The target is a PWI splicing factor from the fungal family Botryosphaeriaceae, or possibly one domain of it. The site is a mostly helical surface where methionine, phenylalanine and other nonpolar side chains lie beside a glycine pair, with charged residues around them.

Target sequence: MKLLKSTKFPPEFEEKVDTTKVQMDIMKKWIATKIQQILENDDDMVVDFVYNLLDGERYPDPKKLQIALGGFLHEDAPRFVKEFWSLCLSAQSNKDTLGVPRELLEMKKDEMKQDKVRRIHPV

The starting design is a 67-residue minibinder: SEEDEIIYEISERNGELYRKYRKNKKFLSIIKSFKKVFVKILKGGEDSLEEKLEQIKALESFFESAQ

Predicted starting complex, target first:
């Protein structure tokens, strides 16, 4: 199959991500949520695959990540990796978020506030 | 590149095995072993590409005979 040779990668994949500048535990939560939404199941086999690819990699390769996920995610692999990479680039360049993408920081803050304040019993 | 083409083909095979057998306990450990070899190839390591490909070929042959 020659689909790989005709594949166009987003220009942002040429930008390096230094994972020491990104809160990867935050990114891992996003990864798990997104992949389980794509697959429509709670199975963590593909999530764990992605975690293992990122583990120990200071400068991950988004092109290889997209290629490796193609068999699992098909047409969703380019969208997933593009969004993942964009969040990482945002996190590492945004000095006021200390390595967290702003969008995920606001979502995490809301979750923490809801957990502390929300003691409402089910009706 | 030739490595990228190999990664693409392995990913397609891995995805098919996962979707077909992910709920079958007797194949679960084999699928996990296949994914471990795939991760090893993607991250490089000390094994040569030929050695990694031999490991994948052996696992694929095992899957073919087990079906």
């Amino acid at each position: 199959m020659k689909l790989l040779k005709s594949t166009k990668f987003p220009p942002e994949f040429e930008e390096k991500v230094d994972t020491t500048k990104v809160q990867m535990d935050i990114m891992k939560k996003w990864i798990a949520t997104k992949i389980q939404q794509i697959l429509e199941n709670d199975d963590d086999m593909v999530v764990d695959f992605v975690y293992n690819l990122l583990d120990g990699e200071r400068y991950p390769d988004p092109k290889k990540l997209q290629i490796a996920l193609g068999g699992f995610l098909h047409e969703d692999a380019p969208r997933f990796v593009k969004e993942f990479w964009s969040l990482c680039l945002s996190a590492q360049s945004n000095k006021d978020t200390l390595g967290v993408p702003r969008e995920l920081l606001e979502m995490k803050k809301d979750e923490m506030k809801q957990d502390k304040v929300r003691r409402i019993h089910p009706v | 590149s030739e490595e990228d083409e190999i990664i693409y083909e392995i990913s397609e095979r891995n995805g098919e095995l996962y979707r077909k057998y992910r709920k079958n306990k007797k194949f679960l450990s084999i699928i996990k072993s296949f994914k471990k070899v795939f991760v090893k190839i993607l991250k490089g390591g000390e094994d040569s590409l030929e050695e990694k490909l031999e490991q994948i070929k052996a696992l694929e042959s095992f899957f073919e005979s087990a079906q």

All structures here are predictions, and every change in binding is computed from them rather than measured.

The binder's first helix runs along target residues Lys64 to His74 and reaches Asp43, while its second covers target Met45, Phe49 and Leu53. Each candidate is compared with the parent sequence, meaning the best design so far.

The first candidate is Asn14Leu/Glu16Asp/Lys36Gly. Asn14, in the first helix, rests against target Phe72, while Glu16 and Lys36 have no lasting contact with the target. Predicted affinity rises sharply, and this becomes the parent sequence. Leu14 still meets Phe72, and the other two positions stay off the interface. A nonpolar side chain probably suits the aromatic ring better than an amide that must shed water, although the three mutations cannot be credited separately.

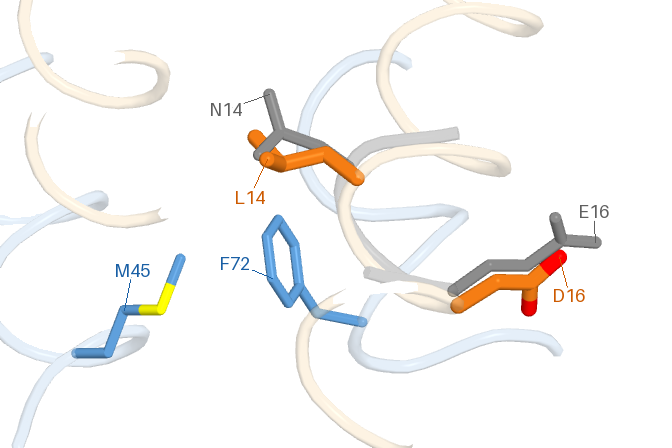
Asn14Leu and Glu16Asp with target Met45 and Phe72, showing old side chains in gray, new ones in orange and target residues in blue. These views use one predicted model apiece and draw its polar contacts as dashes; only those that persist from model to model count as bonds in the text.

Ser11Asp alters a first-helix serine that sits against target Ala68 and hydrogen-bonds to the backbone of Ala68 and Gly71. The candidate scores far below the parent sequence. It cannot be placed reliably on the target, so its contacts are unknown. A charged aspartate cannot donate a hydrogen bond as serine does, and it would likely be repelled by backbone carbonyl oxygens.

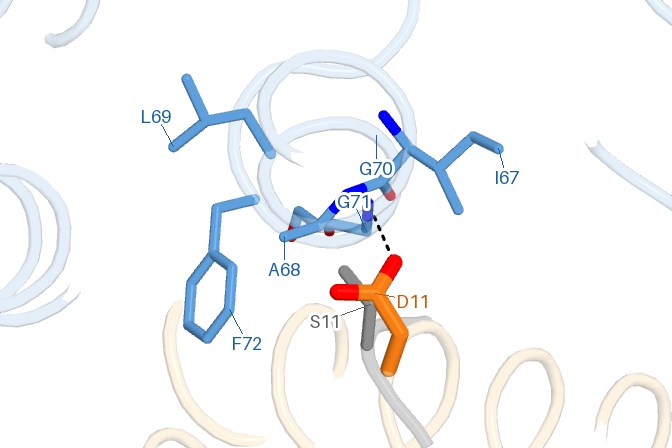
Ser11Asp beside the target stretch from Ile67 to Phe72.

Tyr8Gln/Val39Ala changes both helices. Tyr8 touches target Met1 and Leu4 and bonds to the Met1 backbone, while Val39 lies against target Phe49, Asn52 and Leu53. This pair ranks higher and is carried forward. Gln8 keeps only Leu4, Ala39 retains the valine's partners, and binder Lys35 gains a hydrogen bond to the target Met45 backbone. The smaller alanine may let the second helix settle more comfortably, though either mutation could be responsible.

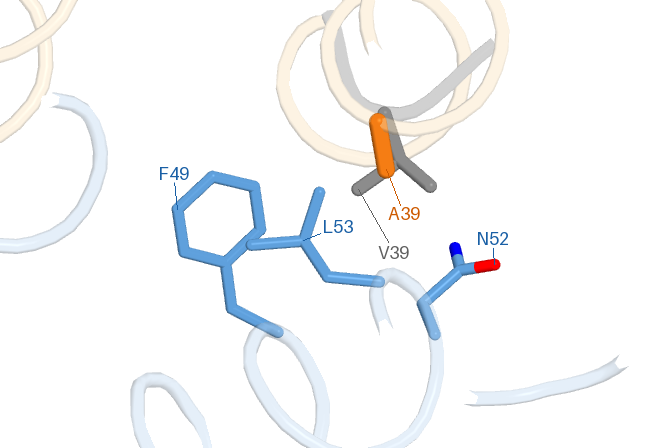
Val39Ala with target Phe49, Asn52 and Leu53.

Ser11Asn/Phe38Asp replaces the backbone-bonding serine along with a second-helix phenylalanine that leans on target Phe49. Predicted affinity falls steeply, and no dependable bound arrangement emerges. Asparagine can donate hydrogen bonds but may be too large for the serine's place, while Asp38 puts a charge where aromatic rings met. Either could disrupt the interface.

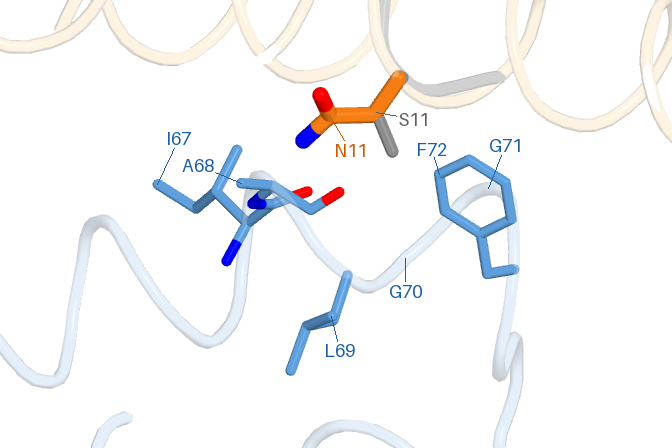
Ser11Asn near target Ile67 to Phe72, with the variant superimposed on the earlier design.

In Glu5Val/Ile7Val/Arg19Tyr, all three positions belong to the first helix. Glu5 contacts target Leu4, Ile7 contacts target Lys64, Ile67 and Ala68, and Arg19 hydrogen-bonds to target His74 and the Gly71 backbone. The candidate underperforms badly in silico. Val5 only grazes Leu4, and Val7 loses Lys64. Tyr19 lies against target Leu39, Phe72 and His74 and bonds to the Phe72 backbone, but these contacts apparently do not make up for the reduced packing and the lost arginine bonds.

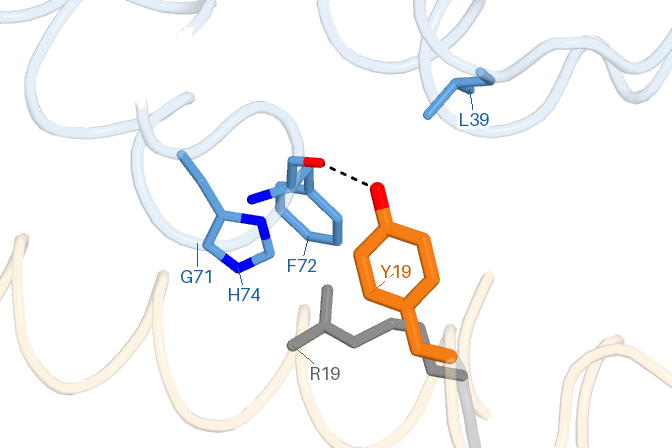
Arg19Tyr among target Leu39, Gly71, Phe72 and His74.

Next comes Glu12Lys/Phe38Tyr/Ala39Leu. Glu12 skims target Gly71, Phe38 meets target Phe49, and Ala39 faces target Phe49, Asn52 and Leu53. The combination ranks much lower. Each new residue keeps the same partners, but binder Arg19 trades its bonds to target Gly71 and His74 for the Phe72 backbone, and binder Ile7 leaves target Ala68. Extra bulk on the second helix may shift how the first one sits.

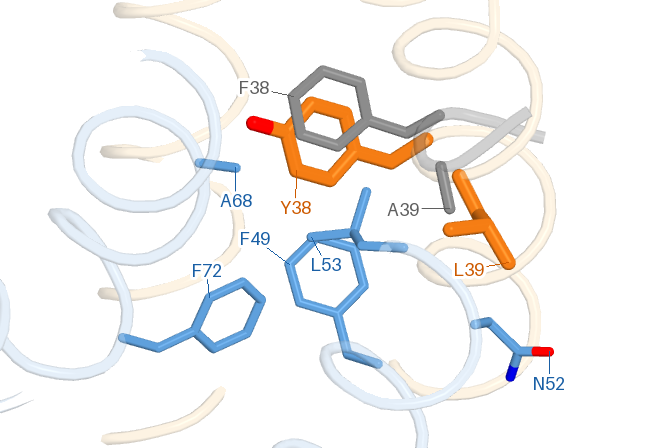
Ala39Leu and Phe38Tyr with target Phe49, Asn52, Leu53, Ala68 and Phe72.

Glu12Arg/Gly15Ser changes two first-helix residues in faint contact with target Gly71, with Gly15 also brushing Phe72. The result is a large fall in predicted affinity. Arg12 remains marginal, while Ser15 touches Phe72 and bonds to the Gly71 backbone. Binder Arg19, however, loses its bonds to Gly71 and His74. Glycine may allow a close approach that even serine obstructs, though the charge reversal at position 12 could also matter.

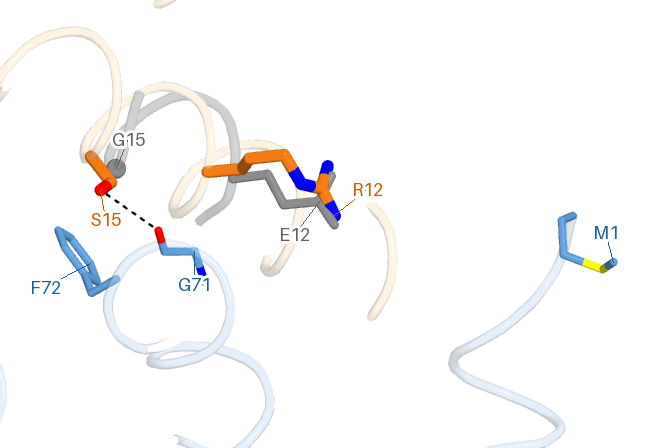
Gly15Ser and Glu12Arg with target Met1, Gly71 and Phe72.

Tyr18Arg/Arg22His involves the binder residues around target Asp43. Tyr18 hydrogen-bonds to that aspartate and lies against it and target Met45 and Phe72, while Arg22, in a loop, only just reaches it. This candidate scores well below the parent sequence. Arg18 forms a salt bridge with Asp43 and keeps Phe72 but loses Met45, and His22 makes no persistent contact. An ion pair seems a poor substitute for a ring that both packs and bonds, although His22 may share the blame.

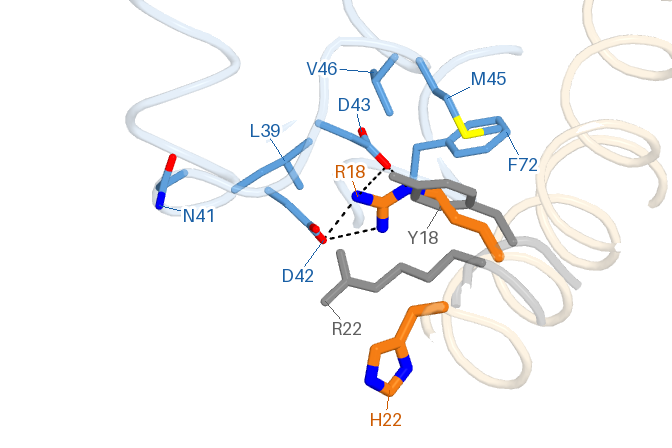
Tyr18Arg and Arg22His with target residues including Asp43, Met45 and Phe72.

Asp4Ile/Gln8Phe/Lys43His follows. Asp4 touches target Leu4 and Ile67, and Gln8 touches Leu4. In the second helix, Lys43 bonds to the backbone of target Asn52 and Asp55 and lies along Asn52, Leu53 and Glu57. Predicted affinity falls. Ile4 adds target Lys64 and Phe8 moves to Ile67, but His43 keeps only Glu57, and binder Lys32 and Lys35 let go of target Met45. Histidine probably lacks the reach to reproduce lysine's backbone bonds.

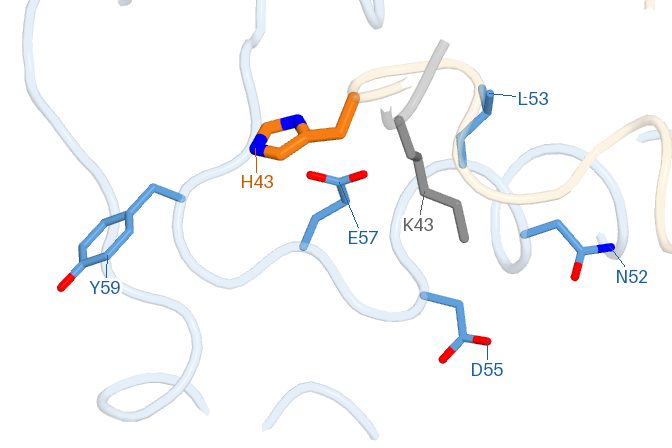
Lys43His with target Asn52, Leu53, Asp55, Glu57 and Tyr59.

Tyr18Phe removes just the hydroxyl through which the binder's tyrosine bonds to target Asp43. It ranks far lower than the parent sequence. The ring still contacts target Met45 and Phe72, but its link to Asp43 is gone, as are the bonds from binder Arg19 and Lys35 to the target backbone. Because this mutation stands alone, it is good evidence that the hydroxyl matters, probably by anchoring this end of the helix.

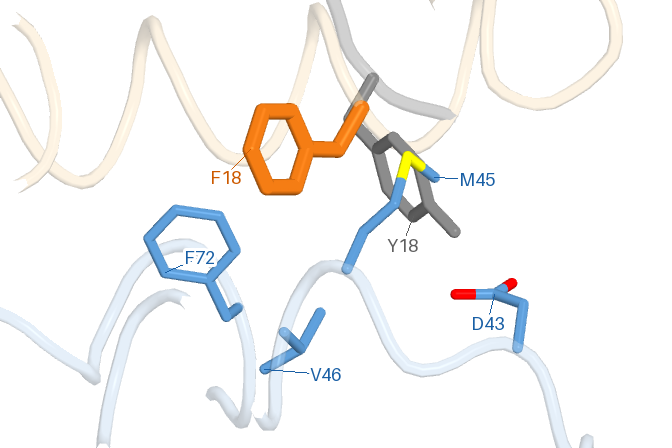
Tyr18Phe with target Asp43, Met45, Val46 and Phe72.

Leu14Met/Lys32Phe/Leu42Tyr replaces residues that rest on target Phe72, Met45 and Leu53, respectively. In silico, it underperforms by a wide margin. Met14 and Phe32 keep their partners, but Tyr42 leaves Leu53 for target Glu57, Pro60, Asp61 and Lys64. Binder Lys35 loses Met45, and binder Ala39 loses target Phe49. One reading is that tyrosine does not fit the leucine's space and displaces the second helix.

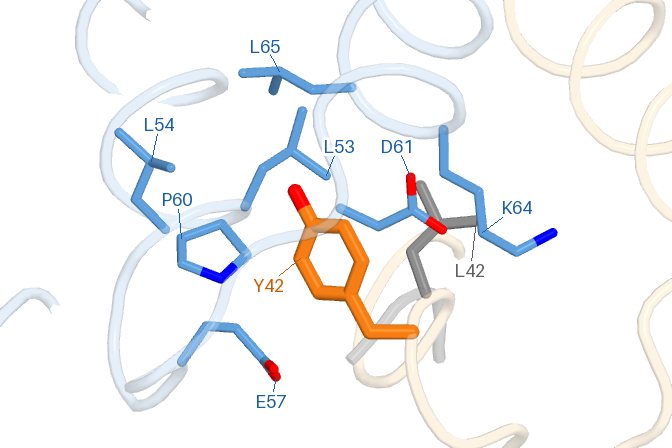
Leu42Tyr with target Leu53, Glu57, Pro60, Asp61 and Lys64, the old binder overlaid on the new complex.

Leu14Ile exchanges the leucine against target Phe72 for its isomer. Predicted affinity drops sharply. Ile14 still touches Phe72, while binder Ile31 gains target Met45 and binder Lys35 loses its salt bridge to target Asp48. These contacts do not readily explain so large a change. Branching closer to the backbone may simply fit the ring less well.

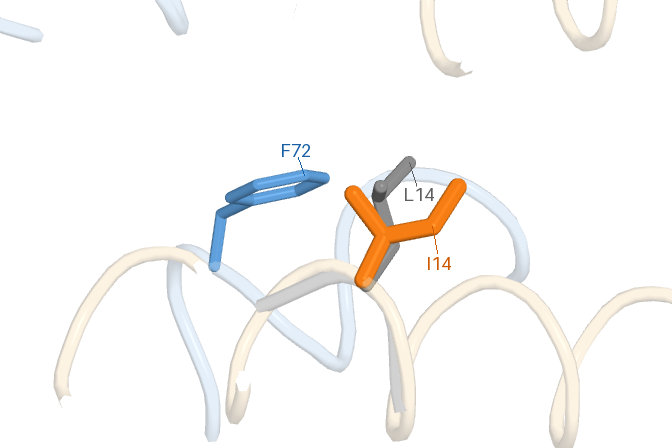
Leu14Ile beside target Phe72.

Glu3Asp/Ile31Thr/Lys43His alters two residues in glancing contact with target Lys64 and Met45, respectively, plus the lysine bonded to target Asn52 and Asp55. The candidate scores far below the parent sequence. Asp3 stays peripheral, Thr31 has no stable partner, and His43 touches only Asn52. As in the earlier His43 candidate, the backbone bonds vanish and binder Lys32 and Lys35 lose Met45. This suggests that Lys43 helps seat the second helix, though neither candidate isolates it.

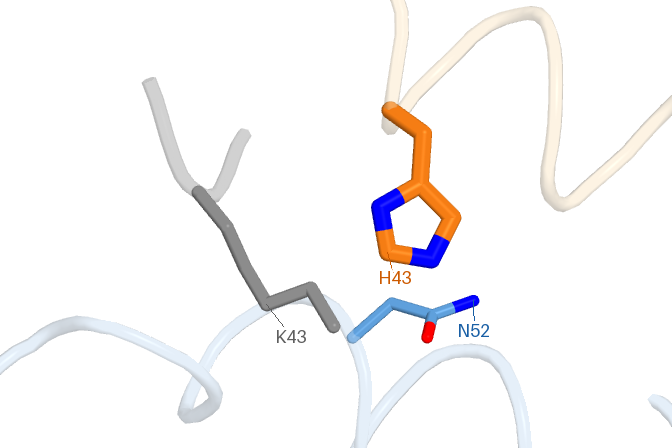
Lys43His beside target Asn52, with the old binder overlaid on the new complex.

Ser11Thr/Tyr18Trp enlarges both the serine bonded to target Ala68 and Gly71 and the tyrosine bonded to target Asp43. It ranks much lower. Thr11 bonds to the target Ile67 backbone instead, while Trp18 keeps a bond to Asp43 and adds target Leu39 and Val46. Elsewhere, binder Ile7, Lys32 and Ala39 each lose packing, so the larger side chains may gain local contact at the expense of overall fit.

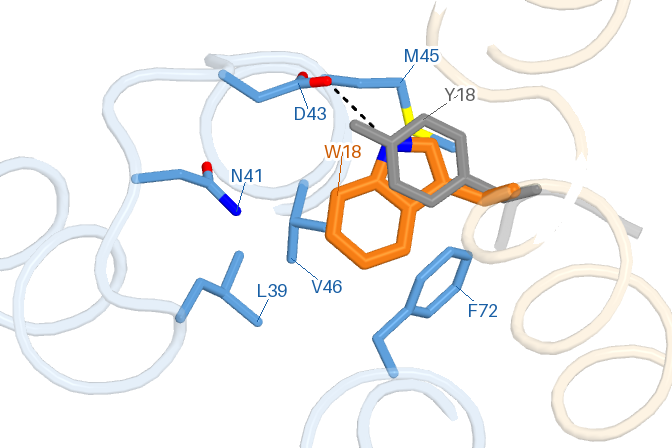
Tyr18Trp with target Leu39, Asp43, Met45, Val46 and Phe72.

Leu14Phe/Ala39Gln changes the leucine on target Phe72 and the alanine facing target Phe49, Asn52 and Leu53. Predicted affinity falls a long way. Phe14 stays on Phe72, but Gln39 retains only Asn52, and binder Lys35 loses target Met45 and Asp48. Both leucine and glutamine at position 39 appear in poorly ranked candidates, consistent with limited room there, although neither is tested alone.

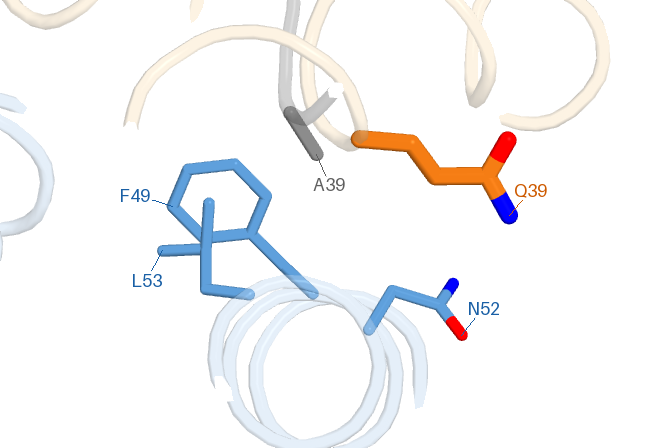
Ala39Gln with target Phe49, Asn52 and Leu53.

Lys35Met replaces a second-helix lysine that lies across target Met45 and Phe49, bonds to the Met45 backbone and forms a salt bridge with Asp48. The candidate outperforms the parent sequence in silico and is kept. Met35 gives up the polar bonds but contacts Met45, Phe49 and now target Phe72. Binder Lys32 takes over the Asp48 salt bridge, while binder Tyr18 and Leu28 gain target Val46 and Met45, respectively. Methionine likely suits this nonpolar cluster because it offers similar reach without a charge to bury.

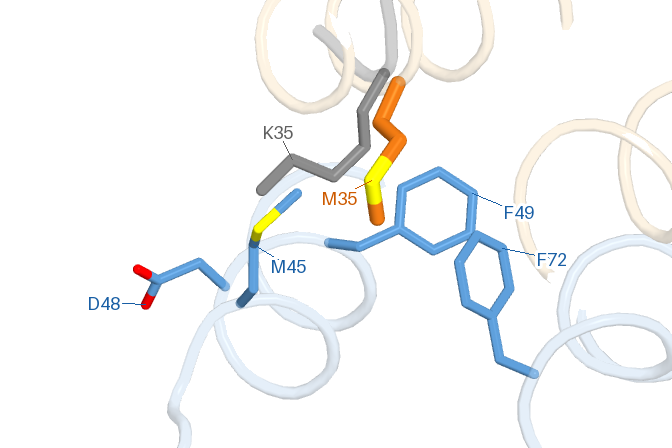
Lys35Met with target Met45, Asp48, Phe49 and Phe72.

The best design overall is therefore Tyr8Gln/Asn14Leu/Glu16Asp/Lys35Met/Lys36Gly/Val39Ala. It ranks far higher than the starting design, and its interface is predicted with confidence.

Final sequence: SEEDEIIQEISERLGDLYRKYRKNKKFLSIIKSFMGVFAKILKGGEDSLEEKLEQIKALESFFESAQ

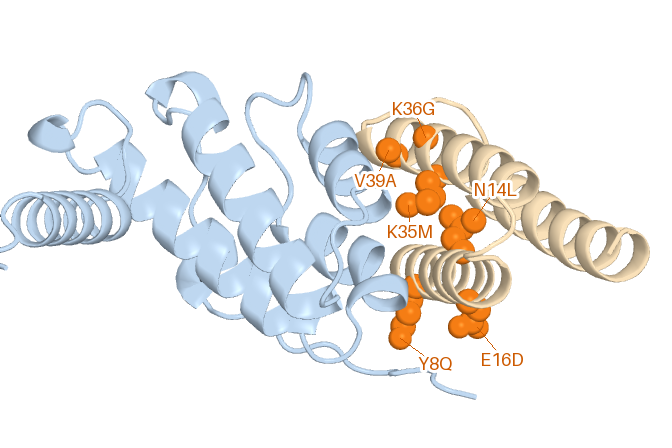
The final complex, with the target in pale blue, the binder in pale orange and side chains that differ from the start as orange spheres.

Against this target, the predictions favor closely fitted nonpolar side chains over Met45, Phe49, Leu53 and Phe72. On the binder, that means leucine at 14, methionine at 35, phenylalanine at 38, a small residue such as alanine at 39 and leucine at 42, with Ile7 covering target Ile67 and Ala68. Single mutations support the choices at 14 and 35, while the others rest on contacts and combined changes.

Around that core, the predictions favor well-placed hydrogen-bond donors. Binder Ser11 serves the target backbone at Ala68 and Gly71, and binder Tyr18 serves target Asp43. Less directly supported are binder Arg19, for target Gly71 and His74, and binder Lys43, for the target backbone at Asn52 and Asp55. The changes to avoid, by the same predictions, are a negative charge at 11, isoleucine at 14 and loss of the hydroxyl at 18, and probably also a charge at 38 or extra bulk at 11, 15, 39 and 42.